The target is DNA ligase (ATP) from Robinsoniella, possibly a single domain of it.

Target sequence: MANEEYIVTGYIYKVRNIYSLVLGRYRNGRLLYKGHITLGVSAGVIKTLVPTGRNPFSILPKGNENAIWVAHQVCTVEYIPNTKGAMRQPVFKGMRLDVYPEEVEE

Starting nanobody (VHH) binder, numbered sequentially along the chain: QVQLQESGGGLVQAGGSLRLSCAASGNTSIIDYTGWYRQAPGKEREFVAGIIGVRTAYADSVKGRFTISRDNAKNTVYLQMNSLKPEDTAVYYCAALSIDLGKWYWGQGTQVTVSS

The predicted pose of the binder on its target:
Amino acid sequence: MANEEYIVTGYIYKVRNIYSLVLGRYRNGRLLYKGHITLGVSAGVIKTLVPTGRNPFSILPKGNENAIWVAHQVCTVEYIPNTKGAMRQPVFKGMRLDVYPEEVEE
Amino acid sequence: QVQLQESGGGLVQAGGSLRLSCAASGNTSIIDYTGWYRQAPGKEREFVAGIIGVRTAYADSVKGRFTISRDNAKNTVYLQMNSLKPEDTAVYYCAALSIDLGKWYWGQGTQVTVSS
């Protein structure tokens, strides 16, 4: 299992009590889209986020047309790494208020 | 089931101050987030300031000049706008979000005009 930091850039409302966080990471000063995470995300987590309405990605990533963009925060994700570096079975493990979003790099 | 009414807009000279109010009525217990957004003619609506719980956030263009606050007894959120500039001229909208319902509620807007 790996535990890594990701930037929370927004969320997507699915249905009552089901939310996905929209993840990002920096590489050389560019914010890269890193997919969604749903498992472990509660309404209580969403209620800590401030909607700003500004898409932070240079191109709107496919599947995020309904995202609510938020003031960036950092979270921890637990997952099974594959050989291509993608996350398998990611689980949200909590917010990291002690980590600045600009510090979160590939 | 939530109604929002903005007030406090008007005409003010540059360097002046205004205080906007957003009064909520109806089923206000479902509101998690309240924020202020503004729209100038021919421009997209943009975030100004927001409050959720004890957390606040501001657009870079208003930091240090605007302050958002909440009076829970009155179900009212305020935007104190100091050191106003002509580029602050816009219609200011109050918005509330119910996170549990995934639903936004919007006020009608109040005009703020800053003359030089």
């Amino acid at each position: 299992m790996a535990n890594e930091e990701y930037i929370v850039t927004g969320y997507i409302y699915k249905v009552r009590n089901i939310y996905s966080l929209v993840l990002g990471r920096y590489r050389n000063g560019r914010l890269l889209y890193k997919g969604h995470i749903t498992l472990g995300v509660s309404a209580g987590v969403i209620k800590t986020l401030v909607p700003t309405g500004r898409n932070p990605f240079s191109i709107l990533p496919k599947g995020n047309e309904n995202a609510i963009w938020v003031a960036h925060q950092v979270c921890t994700v637990e997952y099974i790494p594959n050989t291509k570096g993608a996350m398998r079975q990611p689980v949200f493990k909590g917010m990291r208020l002690d980590v600045y979003p600009e510090e979160v790099e590939e | 089931q939530v109604q929002l009414q903005e007030s406090g807009g008007g005409l003010v000279q540059a360097g002046g101050s205004l205080r906007l109010s957003c009064a909520a009525s109806g089923n206000t217990s479902i509101i998690d987030y309240t924020g202020w957004y503004r729209q100038a003619p021919g421009k997209e609506r943009e975030f100004v300031a927001g409050i959720i719980g004890v957390r606040t956030a501001y657009a870079d263009s208003v930091k240090g000049r605007f302050t958002i606050s909440r009076d829970n007894a009155k179900n009212t959120v305020y935007l104190q706008m100091n050191s106003l500039k002509p580029e602050d001229t816009a219609v200011y909208y109050c918005a509330a979000l119910s996170i549990d319902l995934g639903k936004w509620y919007w006020g009608q807007g109040t005009q703020v005009t800053v003359s030089s």

All structures and changes in binding described here are computational predictions, not laboratory measurements.

Candidate 1 makes Y33H and I52F in the starting binder, the initial template. Tyr33 in CDR1 rests against target Pro51 and hydrogen bonds to its backbone, while Ile52 in CDR2 lies against target Lys47. The pair is predicted to impair binding severely. No reliable complex emerges; histidine may fall short of the backbone, or phenylalanine may crowd the lysine.

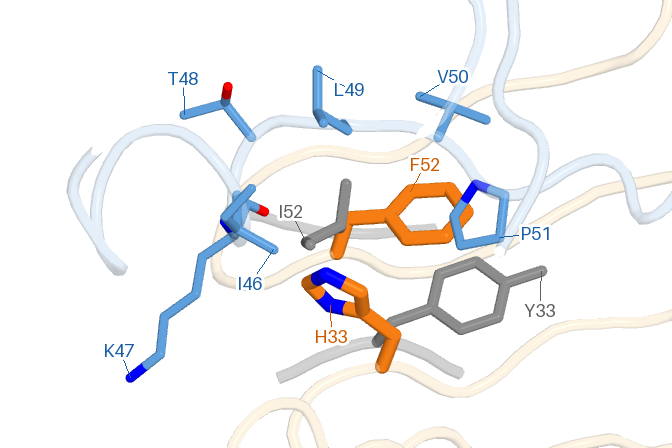
Binder changes Y33H and I52F near target Lys47, Val50 and Pro51, with old side chains gray, new ones orange and target residues blue. Each close-up shows one of several predicted models, with close polar atoms joined by dashes; the description keeps to bonds found in a majority of the models.

Candidate 2 combines Y33I, at the same contact with target Pro51, and I99V in CDR3. Binder Ile99 touches target Tyr19, Ile46 and Lys47, and its backbone hydrogen bonds to that tyrosine. This candidate ranks far lower, and its placement is uncertain. Both side chains shrink, but losing the ring and hydroxyl of binder Tyr33 is the larger chemical difference and plausibly the costlier one.

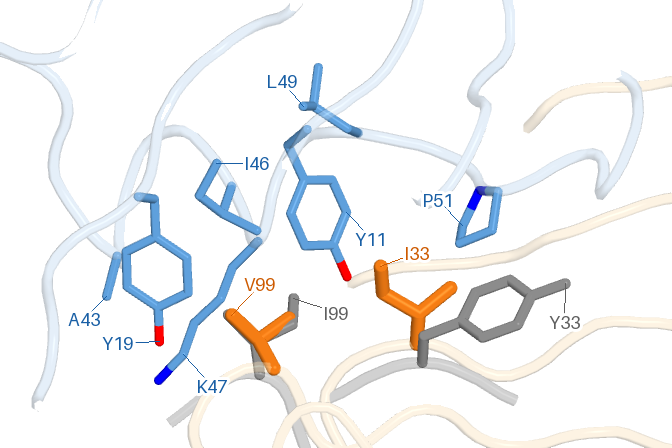
Binder changes Y33I and I99V with target Tyr19, Ile46, Lys47 and Pro51.

Candidate 3 introduces R55Y in CDR2 and G102F in CDR3. Binder Arg55 lies against target Thr48 and hydrogen bonds to its backbone, whereas Gly102 only grazes target Tyr13. The result is a predicted gain, and both changes enter the template. Tyr55 gives up the hydrogen bond but covers target Thr48 and Leu97, Phe102 meets target Tyr13 and Ile68, and binder Ile52 now also reaches target Thr48. Broader packing probably helps, although the contribution of each ring is unresolved.

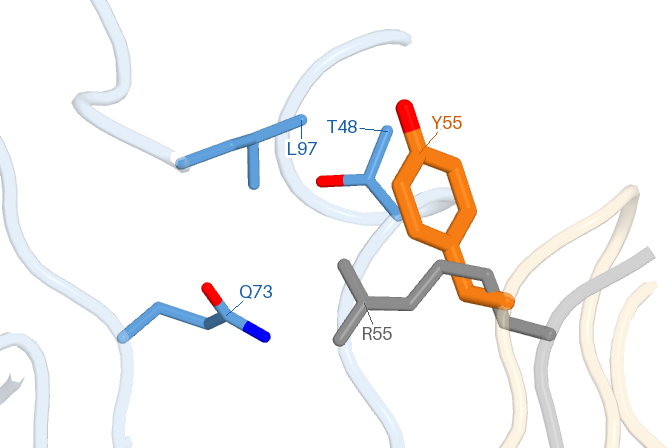
Binder change R55Y with target Thr48, Gln73 and Leu97.

Candidate 4 carries Y55W and F102T, replacing the binder tyrosine on target Thr48 and Leu97 and the phenylalanine on target Tyr13 and Ile68. By the model, it is much less likely to bind. There is no dependable structure to inspect. The bulky indole may fit poorly, or threonine, which branches close to the backbone, may distort CDR3.

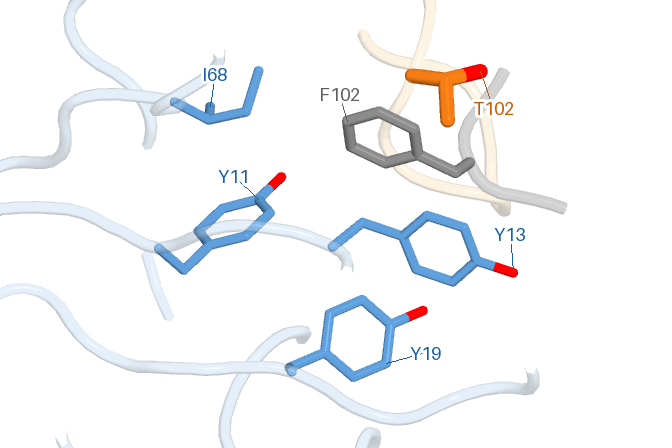
Binder change F102T with target Tyr11, Tyr13, Tyr19 and Ile68.

In candidate 5, I52G removes the binder side chain lying against target Lys47 and Thr48, and Y55R restores arginine where tyrosine meets target Thr48 and Leu97. A large predicted loss follows, with no settled binding geometry. Because the starting complex accommodates Arg55, suspicion falls on the glycine, which removes nonpolar surface and may loosen CDR2.

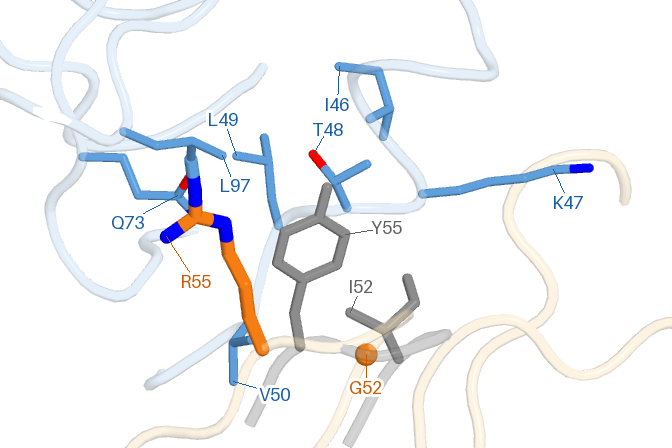
Binder changes I52G and Y55R with target Lys47, Thr48, Val50 and Leu97.

Candidate 6 alters CDR3 through L97F and D100M. The binder's own Leu97 makes only slight contact with target Tyr11 and Pro51, and Asp100 forms a salt bridge with target Lys47. It ranks far below the template. Phe97 reaches target Ile68, but Met100 merely brushes target Tyr19. Binder Asp32 also loses its packing against target Lys47, as does binder Tyr55 against target Leu97. The missing charge probably contributes, and the larger ring may shift the interface.

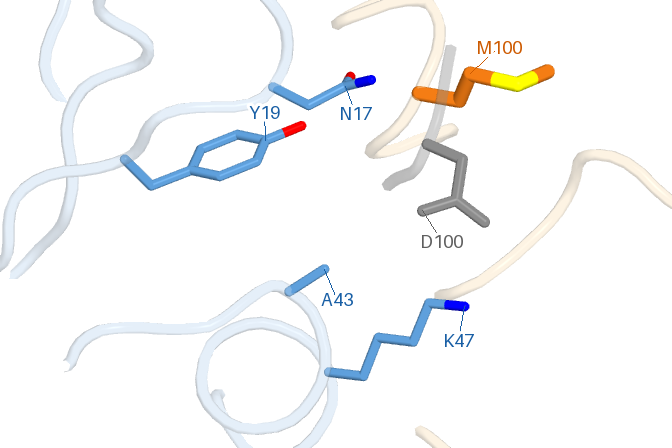
Binder change D100M with target Asn17, Tyr19, Ala43 and Lys47.

Candidate 7 pairs Y55A, which removes the ring from target Thr48 and Leu97, with I99L, which reshapes the binder side chain against target Tyr19, Ile46 and Lys47. Binding is predicted to suffer greatly, and the new contacts cannot be assigned. Alanine offers little packing surface, and leucine, although as hydrophobic as isoleucine, branches farther out and may not fit the same space.

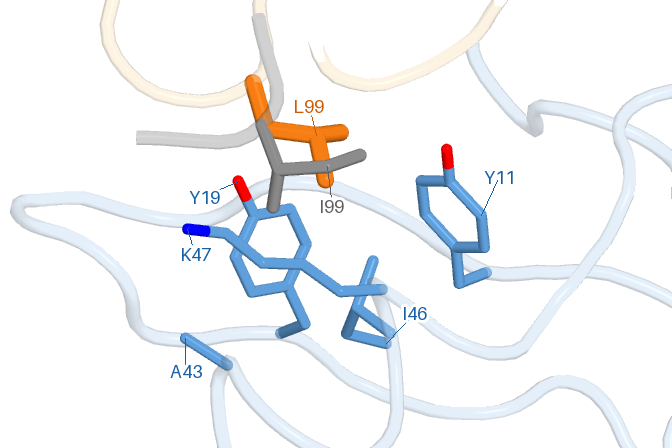
Binder change I99L with target Tyr19, Ala43, Ile46 and Lys47.

Candidate 8 makes the single CDR1 change D32G. Binder Asp32 both lies against target Lys47 and forms a salt bridge with it. This change alone brings a large predicted loss and leaves the binder without a reliable placement. The other acid on that lysine, binder Asp100, apparently cannot compensate, though added flexibility from glycine could also contribute.

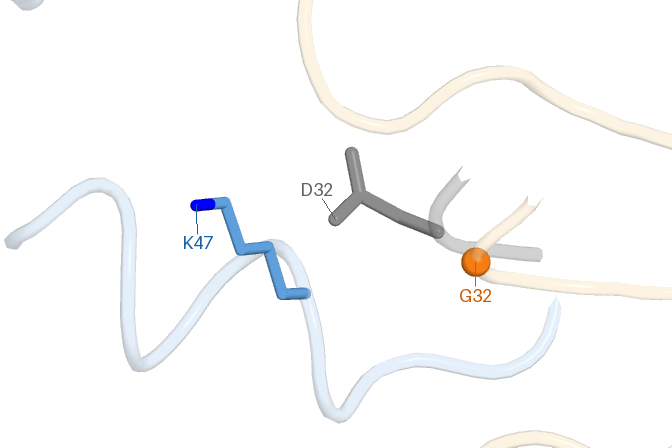
Binder change D32G with target Lys47.

Candidate 9 contains Y33K and I99L. In the template, Tyr33 covers target Val50 and Pro51 and hydrogen bonds to the proline backbone, while Ile99 sits against target Tyr19, Ile46 and Lys47. The model finds binding much less likely and gives no trustworthy arrangement. A flexible, charged lysine is probably a poor substitute for a ring on this nonpolar patch, but Leu99, shared with candidate 7, may also be responsible.

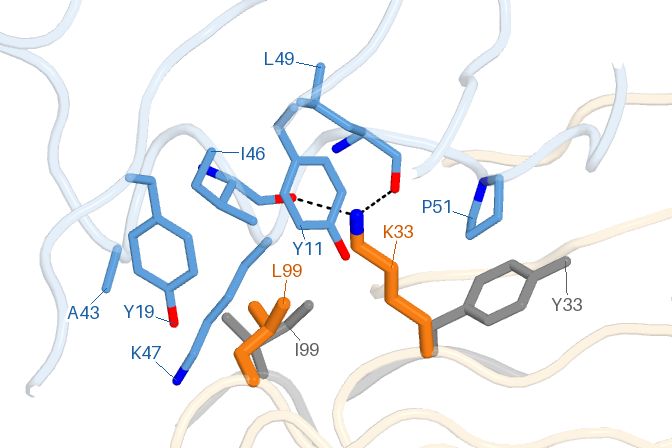
Binder changes Y33K and I99L with target Tyr19, Ile46, Lys47 and Pro51.

Candidate 10 combines T56W in CDR2 with I99V. Binder Thr56 only skims target Val50, and Ile99 has its contacts with target Tyr19, Ile46 and Lys47. The pair is predicted to improve binding, and this candidate becomes the template. Val99 keeps those contacts, including the backbone hydrogen bond, and adds target Ala43; Trp56 still hardly meets the target. Valine preserves isoleucine's branching and may fit more neatly, but the contacts do not establish which change helps. Its acceptance here points to Y33I as the likelier problem in candidate 2.

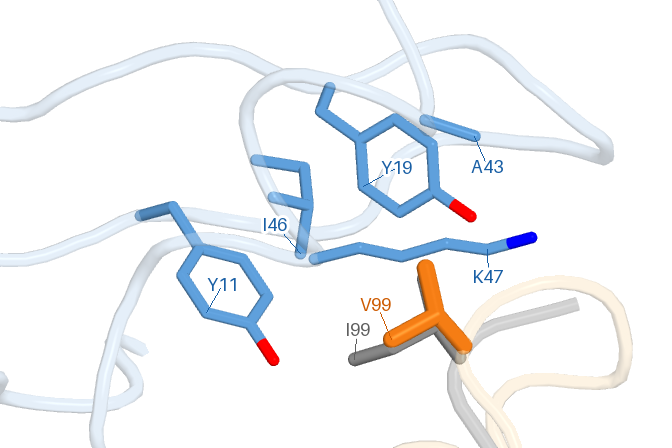
Binder change I99V with target Tyr19, Ala43, Ile46 and Lys47.

Candidate 11 makes two CDR2 changes, G50D and Y55H. Binder Gly50 lightly touches target Val50, and Tyr55 in this template rests on target Thr48. The candidate ranks far lower and yields no well-defined complex. Aspartate may force a charge into a tight, nonpolar space, and the smaller, more polar histidine may pack less well than tyrosine.

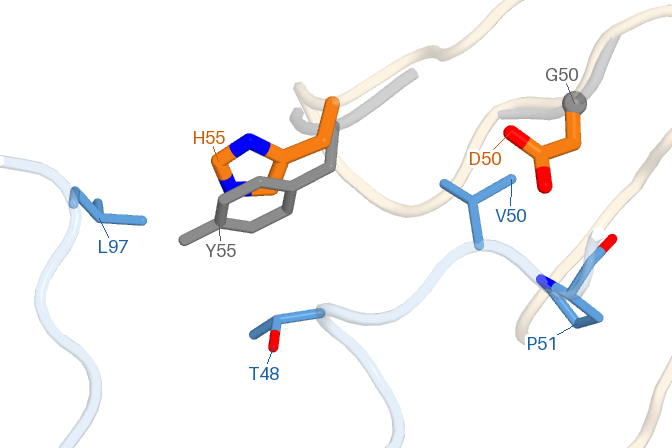
Binder changes G50D and Y55H, laid onto the template's pose, with target Thr48, Val50, Pro51 and Leu97.

In candidate 12, D32A removes a binder carboxylate paired with target Lys47, and Y55F removes the hydroxyl from the ring on target Thr48. The predicted loss is large. Phe55 retains its contact, but Ala32 has no stable partner. CDR3 also rearranges: Val99 loses target Ile46 and Lys47, its backbone hydrogen bond to target Tyr19 passes to binder Asp100, and binder Leu101 gains packing and a backbone hydrogen bond with target Tyr11. Together with D32G, this suggests that the Asp32 salt bridge helps position the wider interface.

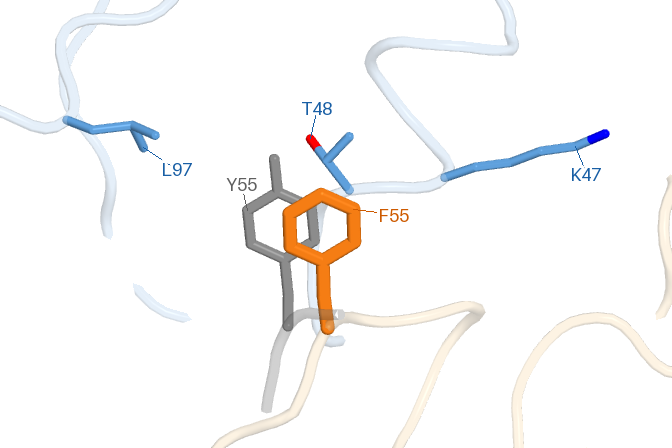
Binder change Y55F with target Lys47, Thr48 and Leu97.

Candidate 13 introduces D100E and F102R, where binder Asp100 pairs with target Lys47 and Phe102 touches target Tyr13 and Ile68. It ranks about level with the template, which is retained. Glu100 preserves the salt bridge and lies against target Ala43 and Lys47. Arg102 stays on target Tyr13 and hydrogen bonds to the backbone of target Lys14 and Val15, while the backbone bond from binder Val99 moves from target Tyr19 to Tyr13. Keeping the negative charge may explain the tolerance, but the added contacts bring no net predicted benefit.

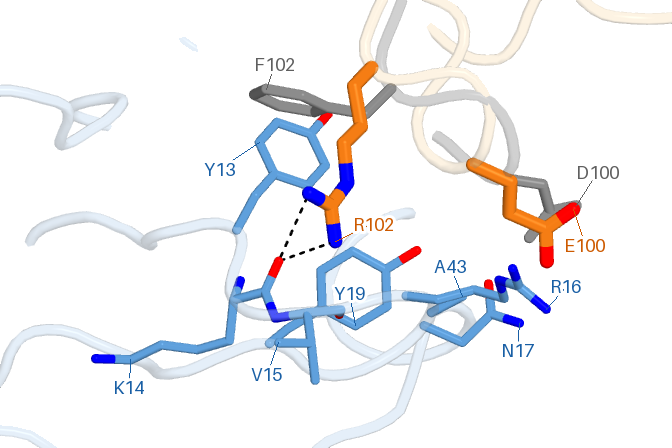
Binder changes D100E and F102R with target Tyr13, Lys14, Val15, Tyr19 and Ala43.

Candidate 14 replaces two binder tyrosines through Y33S and Y55V. The first covers target Val50 and Pro51 and bonds to the proline backbone; the second contacts target Thr48. These changes are predicted to impair binding. Ser33 still touches target Pro51 but lacks the hydrogen bond, and Val55 contacts target Val50 instead of Thr48. The short side chains seem to permit docking without reproducing the reach of the rings.

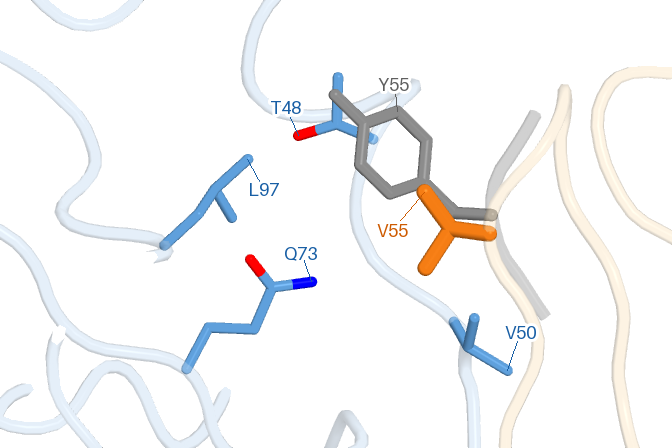
Binder change Y55V with target Thr48, Val50, Gln73 and Leu97.

Candidate 15 has only D100Y, exchanging the CDR3 acid paired with target Lys47 for a neutral aromatic residue. By the model, it is less likely to bind. Tyr100 loses the salt bridge and makes just a glancing contact with target Asn17. Considered alongside the methionine and glutamate variants, this suggests that negative charge matters more here than size.

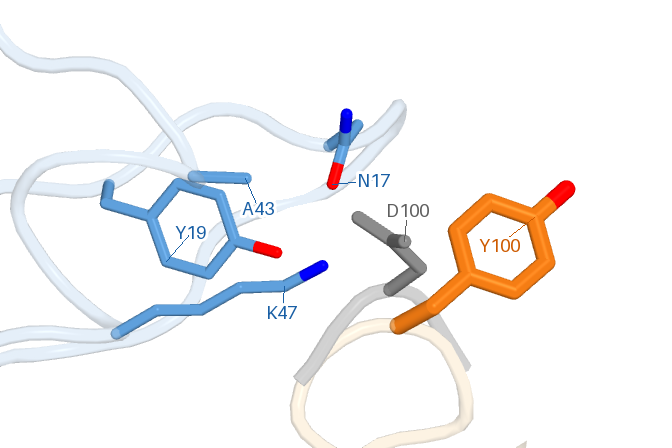
Binder change D100Y with target Asn17, Tyr19, Ala43 and Lys47.

Candidate 16 carries Y55R and A57L in CDR2, where Tyr55 meets target Thr48 and the methyl group of Ala57 meets target Val50. It falls far down the ranking, and its contacts remain undetermined. Leucine may be too large for the space beside the target valine, compounding any cost of returning to the starting arginine.

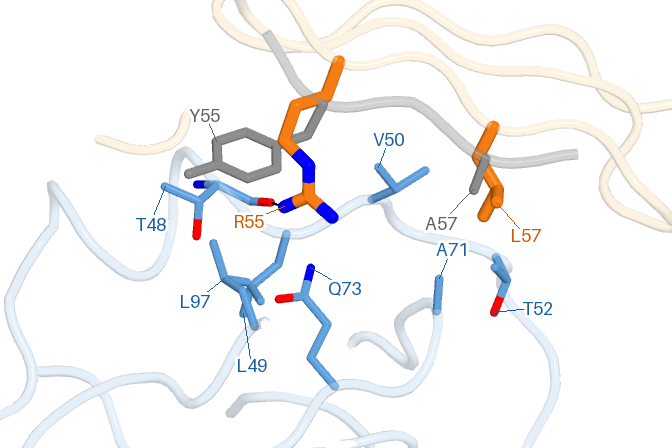
Binder changes Y55R and A57L with target Thr48, Val50, Ala71 and Leu97.

Candidate 17 makes G50R alone, placing a long, charged side chain where binder glycine scarcely contacts target Val50. Predicted binding is severely impaired, with no credible docking. Both a negative and a positive residue here now accompany large losses, so crowding or charge burial is a likelier cause than the sign of the charge. A position with little contact may still need to stay small.

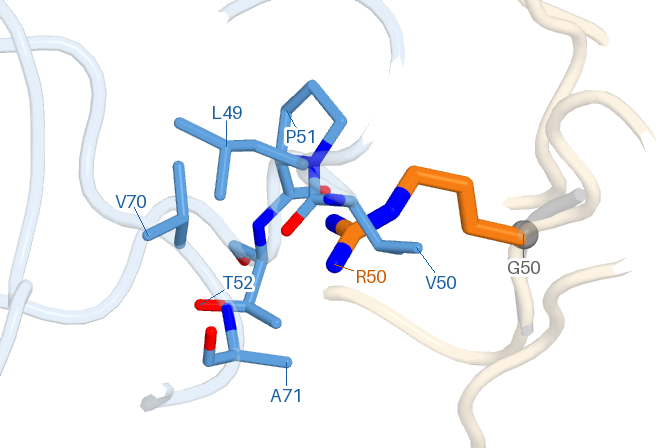
Binder change G50R, laid onto the template's pose, with target Val50, Pro51 and Thr52.

Candidate 18 makes F102N, substituting a small polar amide for the CDR3 ring on target Tyr13 and Ile68. It ranks higher and becomes the template. Asn102 keeps the contact with target Tyr13 but not with Ile68, so the contacts do not explain the gain. A polar residue may suit a partly exposed site or favor a useful loop shape. An aromatic ring is evidently not required here in the model.

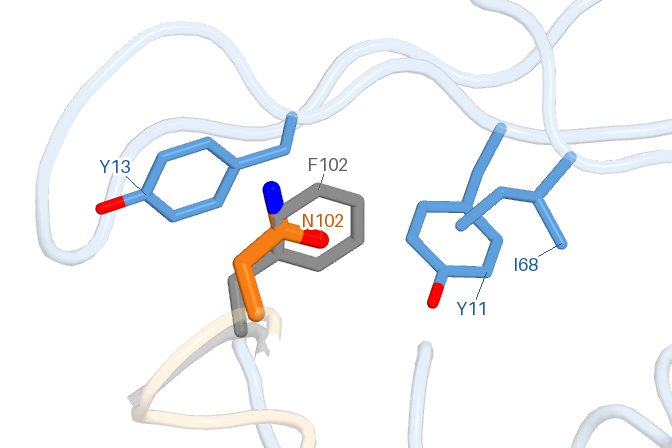
Binder change F102N with target Tyr11, Tyr13 and Ile68.

The best design overall is candidate 18, which carries R55Y, T56W, I99V and G102N relative to the starting binder. It ranks far higher than the start, and its interface is predicted with confidence.

Final binder sequence: QVQLQESGGGLVQAGGSLRLSCAASGNTSIIDYTGWYRQAPGKEREFVAGIIGVYWAYADSVKGRFTISRDNAKNTVYLQMNSLKPEDTAVYYCAALSVDLNKWYWGQGTQVTVSS

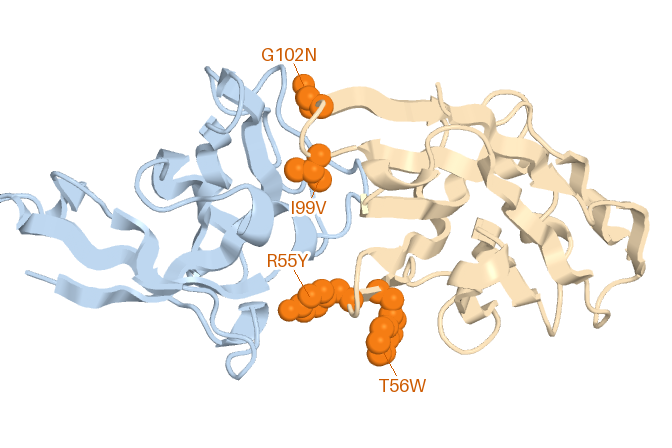
The whole final complex, with the target pale blue, the binder pale orange and side chains that differ from the start as orange spheres.

The predictions favor a binder that presents acidic side chains to target Lys47 from positions 32 and 100. Removing either acid alone is a predicted loss, whereas glutamate at 100 is tolerated alongside Arg102. They also favor aromatic cover over target Val50, Pro51 and Thr52. Binder Tyr33 and framework Tyr37 hydrogen bond to the proline backbone, and framework Phe47 and CDR3 Trp104 add packing. Of these, only Tyr33 is varied, always with a second change and always with a loss.

Elsewhere, the favored binder has compact, branched hydrophobic residues: Ile52 against target Lys47, Thr48 and Val50, and Val99 against target Tyr19, Ile46 and Lys47, with a backbone hydrogen bond to that tyrosine. Binder Tyr55 spans target Thr48 and Leu97, and Asn102 is preferred to phenylalanine beside target Tyr13. Binder Trp56 is carried along without a clear interface role.

The predictions argue against neutralizing either acid and against placing a large or charged residue at binder Gly50. With less certainty, because the evidence comes from paired changes, they also disfavor enlarging binder Ala57, putting leucine at position 99, and replacing binder Tyr33, Ile52 or Tyr55.